# Mutating a minibinder against RNA polymerase III subunit RPC9

The surface this binder covers is largely helical, with hydrophobic side chains set among polar ones. It belongs to DNA-directed RNA polymerase III subunit RPC9 from Leotiomycetes, and the binder is a three-helix protein of 79 residues.

Target sequence: MKILEAQSATLTNFEVYTHLKDVQTKHRTGGRRPGNLDNVMKELIQYLEEAPSPLAQKPCPYKEDTIRNLLEQLRPYDLTKAEILMIINHRPTSMENLNIIIEELELRFPDENEQWAIIDIVKEVLGAQDAEEMKQAMADNTEIAKKDEQKRQEDEKRRYDAMMMDE

Starting binder: QDELYEFSREMASVAAYIIKNAESEEEFNREFSEAADKMAEQASDVGLSDEEFDLLLQLFYRVALNNFEYYQAERKLNQ

Structure prediction before any mutation:
């Protein structure tokens, strides 16, 4: 819990990713072989580097000043800290996805031009790559994706039961 | 090495279940903390020190919490 206490600000997935890569780099440049921690961290790094993660974009638009730049451009819209965190982590490039993040979007921003302005800022600062590809992939494989998702959920429940429910 | 891979997958799978099924942040935090305690019992068996596990846990918790908040928001919208 020291991360939460020491910084007073919530940590974004990009900041987590940057930290993981820094640890990985220091171990390799120090002449060390990959340790147990490096091997376990590979799963989390892979999750963040692969689609649909916004960090999977090529080239990745997230860099040192991305959060500050986003905050500066979004300032006129008085978004909450939690909404901004979700925008950084999930990159809503469609009205549907923005509506997930901003509760009662039409009441909050009655001028539809402001709703689209927010989306345009997100696309400009955080990238727009893969929005159309994600829609196409979901549409093309909906039947298969549903069955694969069900299997994944069943496996997740099985592992949860095994860990959390004693034998 | 395979034991470390399975340890990682166990963490991810249990967290994914908690993310999708917890009904509040309080419940999420309680369940995640319980899972973390159980995984701490296994961490030395796979060669992780307490310090290494604590670092992994803090980073993993943050990503899991970020996903939980989004999943909760999506679930509310689709009610």
């Amino acid at each position: 819990m020291k991360i939460l206490e020491a910084q007073s600000a919530t940590l974004t997935n990009f900041e987590v990713y940057t930290h993981l890569k820094d640890v990985q780099t220091k171990h390799r440049t120090g002449g060390r072989r990959p340790g147990n921690l490096d091997n376990v961290m590979k799963e989390l790094i892979q999750y963040l580097e692969e689609a649909p993660s916004p960090l999977a974009q090529k080239p990745c638009p997230y860099k040192e000043d991305t959060i500050r730049n986003l905050l500066e451009q979004l300032r006129p819209y008085d978004l909450t800290k939690a909404e901004i965190l979700m925008i950084i982590n999930h990159r809503p490039t469609s009205m549907e996805n923005l509506n997930i993040i901003i509760e009662e979007l039409e009441l909050r921003f009655p001028d539809e031009n402001e709703q689209w302005a927010i989306i345009d800022i997100v696309k400009e600062v955080l990238g727009a790559q893969d929005a159309e590809e994600m829609k196409q992939a979901m549409a093309d494989n909906t039947e298969i994706a549903k069955k694969d998702e069900q299997k994944r959920q069943e496996d997740e429940k099985r592992r949860y039961d095994a860990m959390m429910m004693d034998e | 090495q395979d034991e470390l891979y399975e340890f990682s997958r166990e963490m991810a799978s249990v967290a994914a279940y908690i993310i999708k099924n917890a009904e509040s942040e309080e419940e999420f935090n309680r369940e995640f903390s319980e899972a973390a305690d159980k995984m701490a019992e296994q961490a030395s068996d796979v060669g992780l020190s307490d310090e290494e596990f604590d670092l992994l846990l803090q980073l993993f918790y943050r990503v899991a919490l970020n996903n939980f908040e989004y999943y909760q928001a999506e679930r509310k919208l689709n009610q």

Every structure and binding outcome here is computed, and none is measured. Each trial mutates the parent sequence, meaning the best design so far.

1. Could you check whether E69M gives the target a stronger partner than the parent sequence? No, the prediction is an equivalent one. On binder helix 3, Glu69 only grazes target Leu85 and Met86, and methionine likewise just brushes Met86.

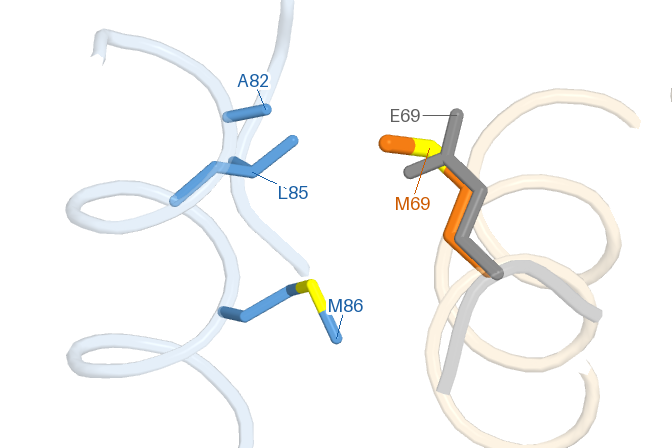
E69M near target Ala82, Leu85 and Met86, with the old side chain gray, the new one orange and target residues blue. Throughout, dashed lines are the polar contacts of just the one model drawn; the text counts only contacts that most of the models share.

2. Does N67D make this a weaker binder? Not weaker; it is predicted to be stronger, and becomes the parent sequence. Aspartate keeps asparagine's shape and its hydrogen bond from helix 3 to target Tyr47, which the added charge may strengthen. Elsewhere, the binder gains packing against target Leu4, Gln7 and Asn39.

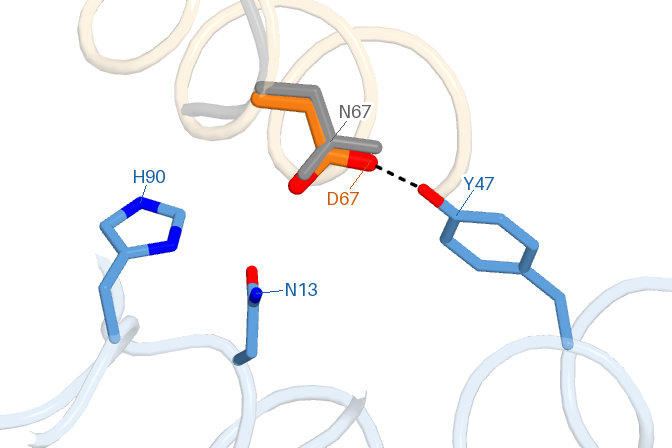
N67D beside target Asn13, Tyr47 and His90.

3. What is the net effect of E52Y? A large loss in predicted binding. Glu52 on binder helix 3 rests against target Leu37, and tyrosine also reaches target Val23 and His27. The extra contact does not explain the loss; added bulk or the missing charge may be responsible.

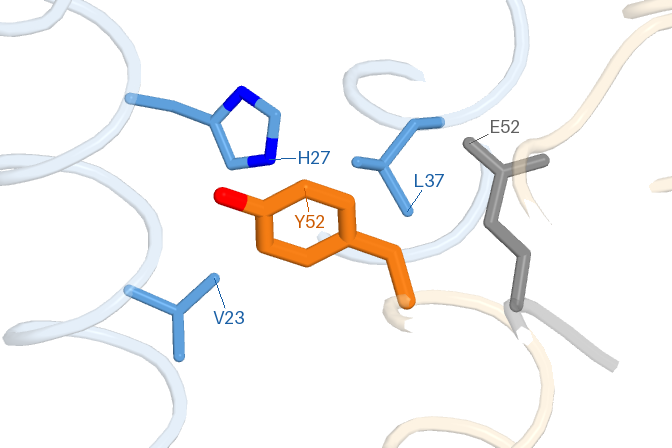
E52Y beside target Val23, His27 and Leu37.

4. Does A15I bring about stronger binding? Yes, modelled binding is much stronger, and the mutation is kept. Neither side chain steadily touches the target from this helix 1 position. Binder Leu56, however, gains target Leu37 and Met41, and binder Val63 gains target Asn13, so the larger hydrophobic group may act indirectly by adjusting how the helices sit.

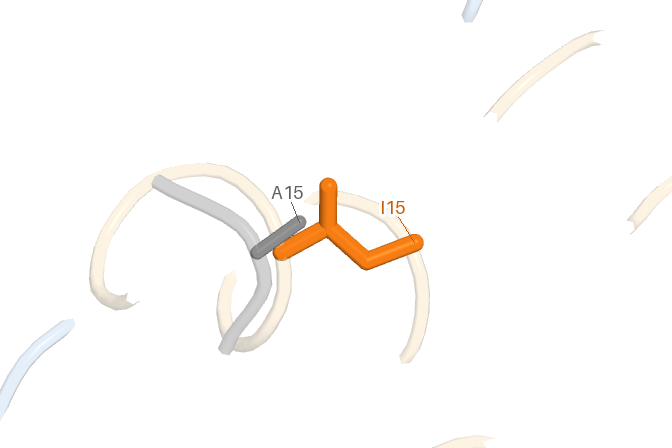
A15I, with no target residue close enough to draw.

5. Would swapping the parent sequence for the A12G variant improve our hit? No, it is a predicted setback. Ala12 on binder helix 1 leans on target Glu43, a contact glycine gives up, and binder Asp67 loses a hydrogen bond it now makes to target Asn13. Glycine's flexibility may also loosen the helix.

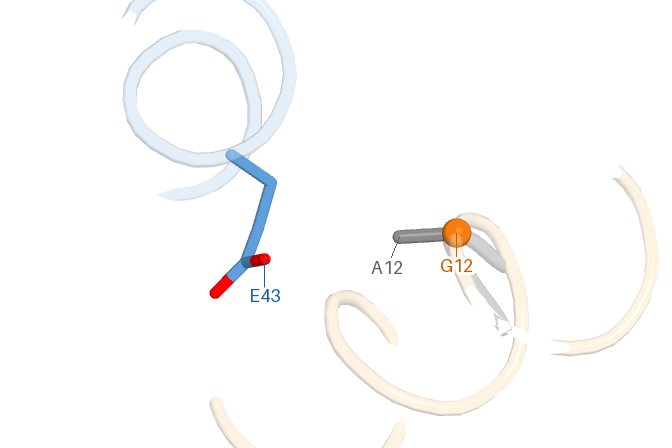
A12G beside target Glu43.

6. Does L57I+R62K give the target a stronger partner? No, a far weaker one is predicted. Binder position 57 has no steady contact either way. Lys62 on binder helix 3 keeps arginine's hydrogen bond to the backbone of target Ala9 but loses its packing against target Leu11 and Val16. Binder Asp67 also parts from target Asn13. These losses plausibly matter, but neither mutation is tested alone.

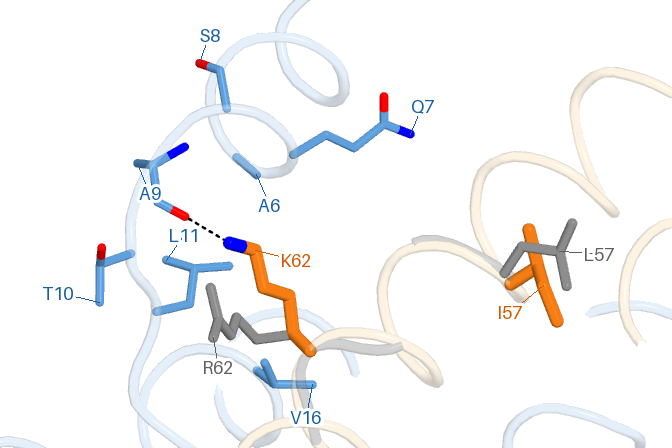
L57I+R62K with the target stretch from Ala6 to Leu11, plus Val16.

7. Might I18L+D67M make this a weaker binder? Yes, much weaker in the model. Binder Ile18 touches target Tyr160, whereas leucine has no steady partner. Binder Met67 reaches target His90 but cannot replace aspartate's hydrogen bonds to target Asn13 and Tyr47. That is a likely cost, although both mutations could contribute.

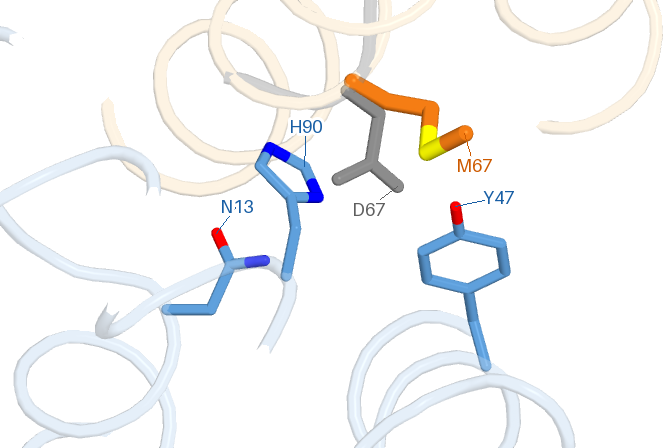
D67M beside target Asn13, Tyr47 and His90.

8. What is the net effect of E69M on the current parent sequence? A large predicted loss. Both side chains still only skim target Met86, but binder Ala12 leaves target Glu43, and binder Asp67 loses its bond to target Asn13. A mutation tolerated in one background can be costly in another.

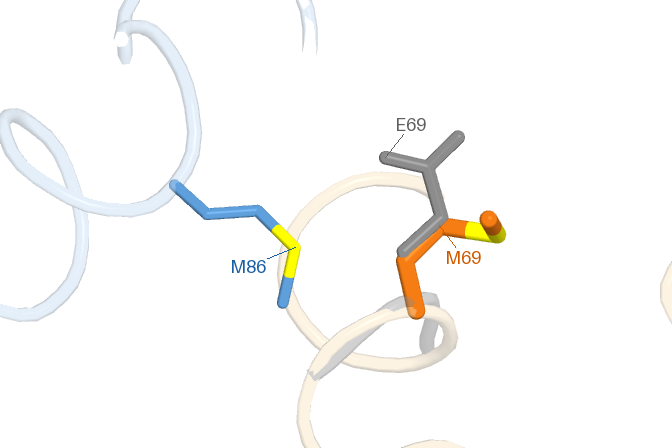
E69M beside target Met86.

9. Does S8K+Q58R bring about stronger binding? Yes, stronger binding is predicted, and both mutations are carried forward. On binder helix 1, Ser8 lies against target Val40 and Glu43; the longer, positive lysine forms a salt bridge with Glu43 and a hydrogen bond to target Asn39. Binder Arg58 settles against target Gln7, which glutamine only grazes. Binder Ile15 now meets target Tyr47, while a salt bridge to target Arg159 disappears. The new charge pairing may help, but neither mutation is isolated.

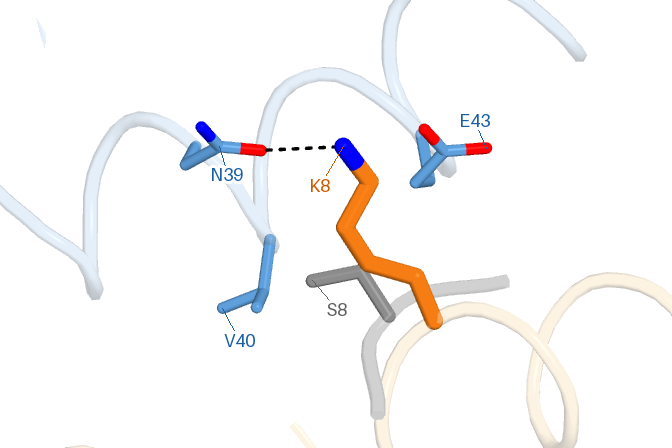
S8K beside target Asn39, Val40 and Glu43.

10. Would adopting L57M improve our hit? No, the model calls it a lateral change. Binder Leu57 sits against target Leu4, which methionine scarcely reaches, so this contact appears dispensable.

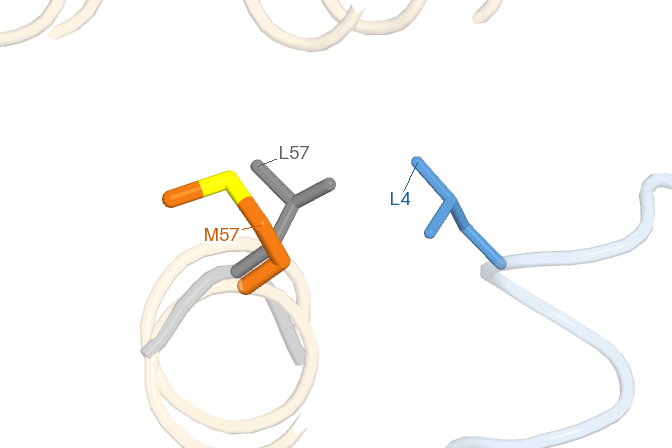
L57M beside target Leu4.

11. Could you check whether F32L+E52V gives the target a stronger partner? No, the computed result is a far weaker one. In the parent sequence, binder Phe32 brushes target Met1 and binder Glu52 contacts target Leu37. The variant cannot be placed reliably on the target, so its contacts offer no explanation.

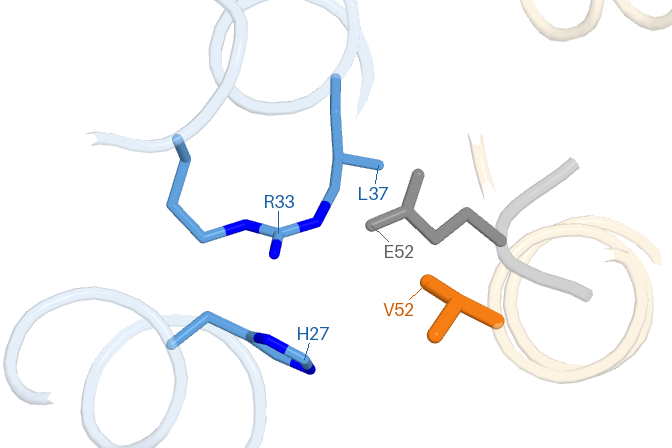
E52V with target His27, Arg33 and Leu37.

12. Does R62I make this a weaker binder? Not weaker, just equivalent by prediction. Isoleucine gives up arginine's hydrogen bond, here to the backbone of target Ser8, yet still covers target Leu11 and Val16. Since lysine loses that packing in trial 6, nonpolar contact seems to matter more here than charge.

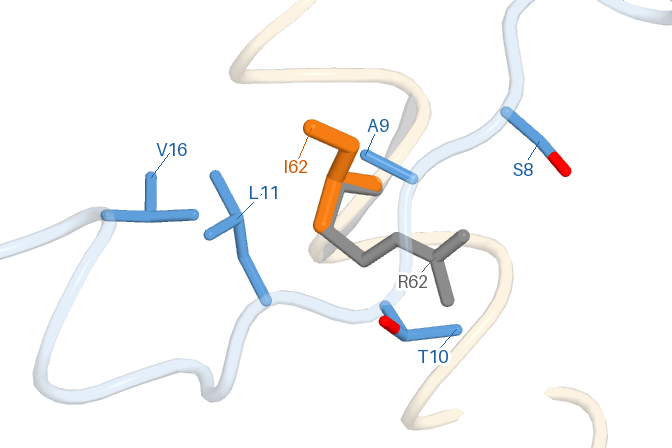
R62I beside target Ser8, Ala9, Thr10, Leu11 and Val16.

13. What is the net effect of L55F? No net effect is predicted. Leu55 on binder helix 3 hardly reaches target Val23, while phenylalanine lies against target His19, Leu20 and Val23. Covering more surface does not necessarily help.

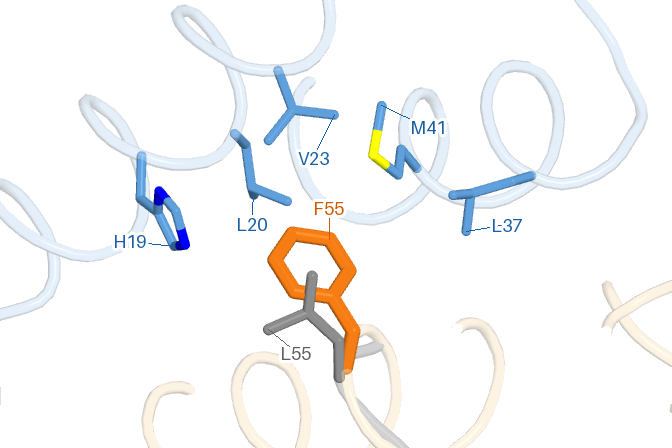
L55F near target His19, Leu20 and Val23, with the old binder laid onto the new pose.

14. Does N78H bring about stronger binding? No, modelled binding matches the parent sequence. At the end of binder helix 3, histidine hydrogen-bonds to target Glu96, where asparagine has no steady partner. Competition from water may leave such a bond worth little.

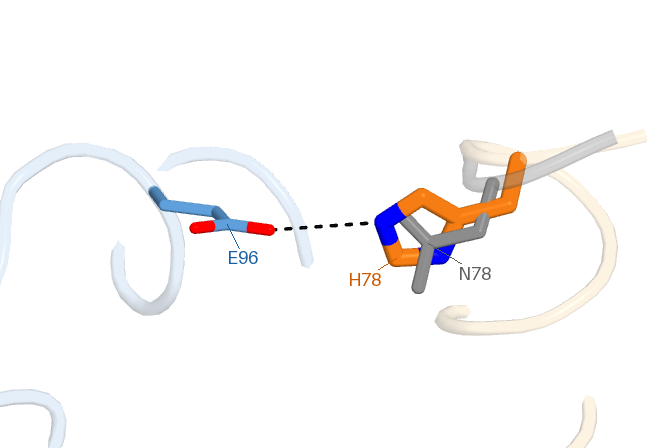
N78H beside target Glu96.

15. Would switching to F7Y+E52R improve our hit? No, it is a large predicted setback. Binder Phe7 packs against target Val40, whereas tyrosine merely grazes target Glu43, and binder Lys8 loses its bond to target Asn39. Binder Arg52 still touches target Leu37, with the charge reversed. Either the added hydroxyl or that reversal could be responsible.

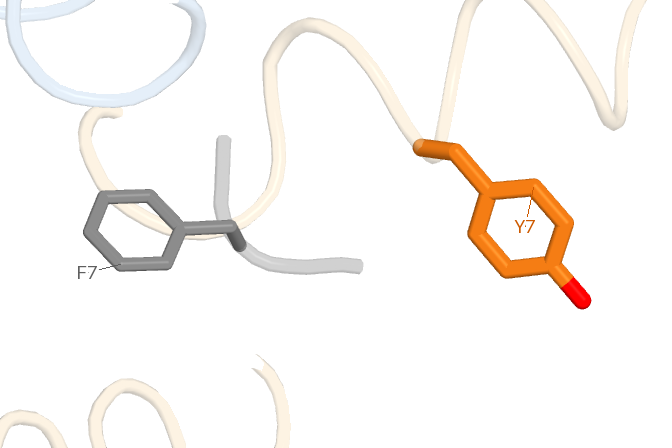
F7Y, with the old binder laid onto the new pose and no target residue close enough to draw.

16. Does V46L give the target a stronger partner? No, an equivalent one is expected. On binder helix 2, both residues touch target Asn36 and make a backbone hydrogen bond with it, so the larger side chain adds no new interaction.

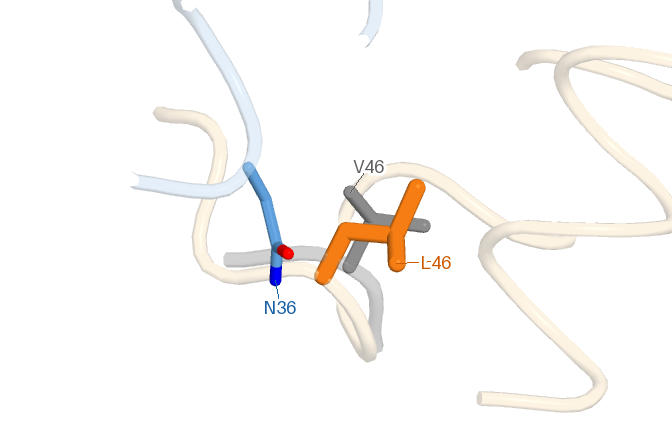
V46L beside target Asn36.

17. Could you tell me if Y61W makes this a weaker binder? Not weaker, just equivalent in the model. Binder Tyr61 only skims target Ser8 and tryptophan finds no lasting contact, suggesting that neither ring adds much to the interface.

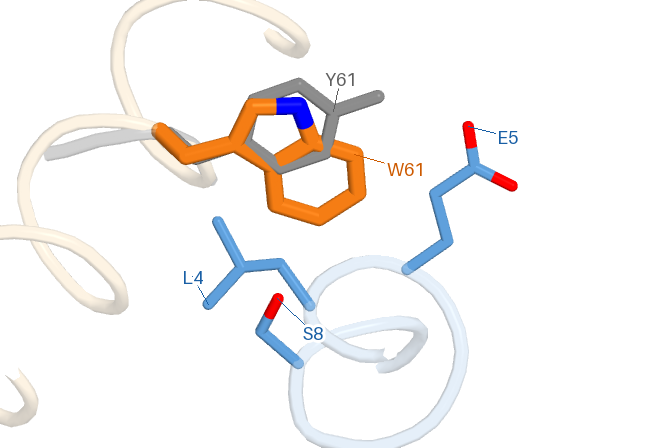
Y61W near target Leu4, Glu5 and Ser8.

18. What is the net effect of R58E? None on predicted binding. Binder Arg58 rests against target Gln7, and glutamate against target Leu4 instead. Tolerance of the opposite charge hints, without proving, that S8K matters more in trial 9.

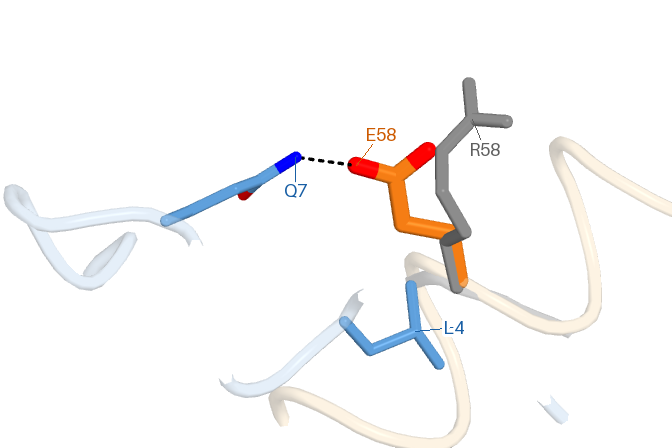
R58E beside target Leu4 and Gln7.

The best design overall carries S8K+A15I+Q58R+N67D. It is predicted to bind far better than the starting binder, with a confidently modelled interface.

Final binder: QDELYEFKREMASVIAYIIKNAESEEEFNREFSEAADKMAEQASDVGLSDEEFDLLLRLFYRVALNDFEYYQAERKLNQ

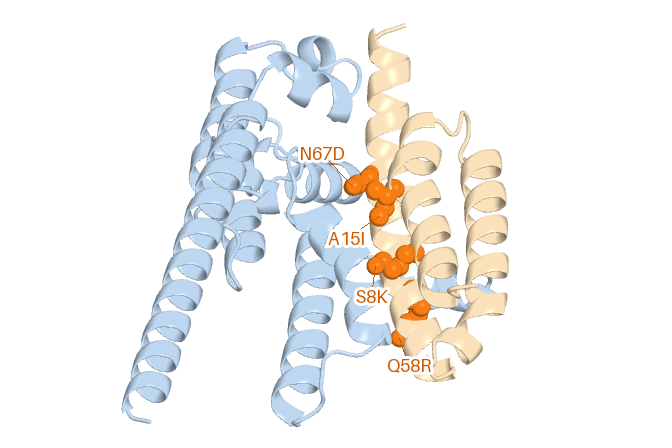
The whole final complex, with the target pale blue, the binder pale orange and the side chains that differ from the start as orange spheres.

The predictions favor a binder whose helix 3 lays hydrophobic Leu56, Leu59, Phe60 and Val63 across the target patch that includes Val16, Leu20, Val40, Met41 and Leu44, with binder Tyr70 reaching target Ile100 and Ile101. Beside that patch, they favor aspartate at binder position 67, hydrogen-bonded to target Asn13 and Tyr47, and a side chain at 62, arginine or isoleucine, that covers target Leu11 and Val16. On binder helix 1, they favor isoleucine over alanine at 15 and, less certainly, Lys8 facing target Glu43 and Phe7 against target Val40.

They argue against glycine at binder position 12 and against replacing binder Glu52, although only tyrosine is tested alone there. Variants that lose the bond from binder Asp67 to target Asn13 also consistently fare worse. The single substitutions tried at binder positions 46, 55, 57, 58, 61 and 78 are tolerated but bring no predicted gain.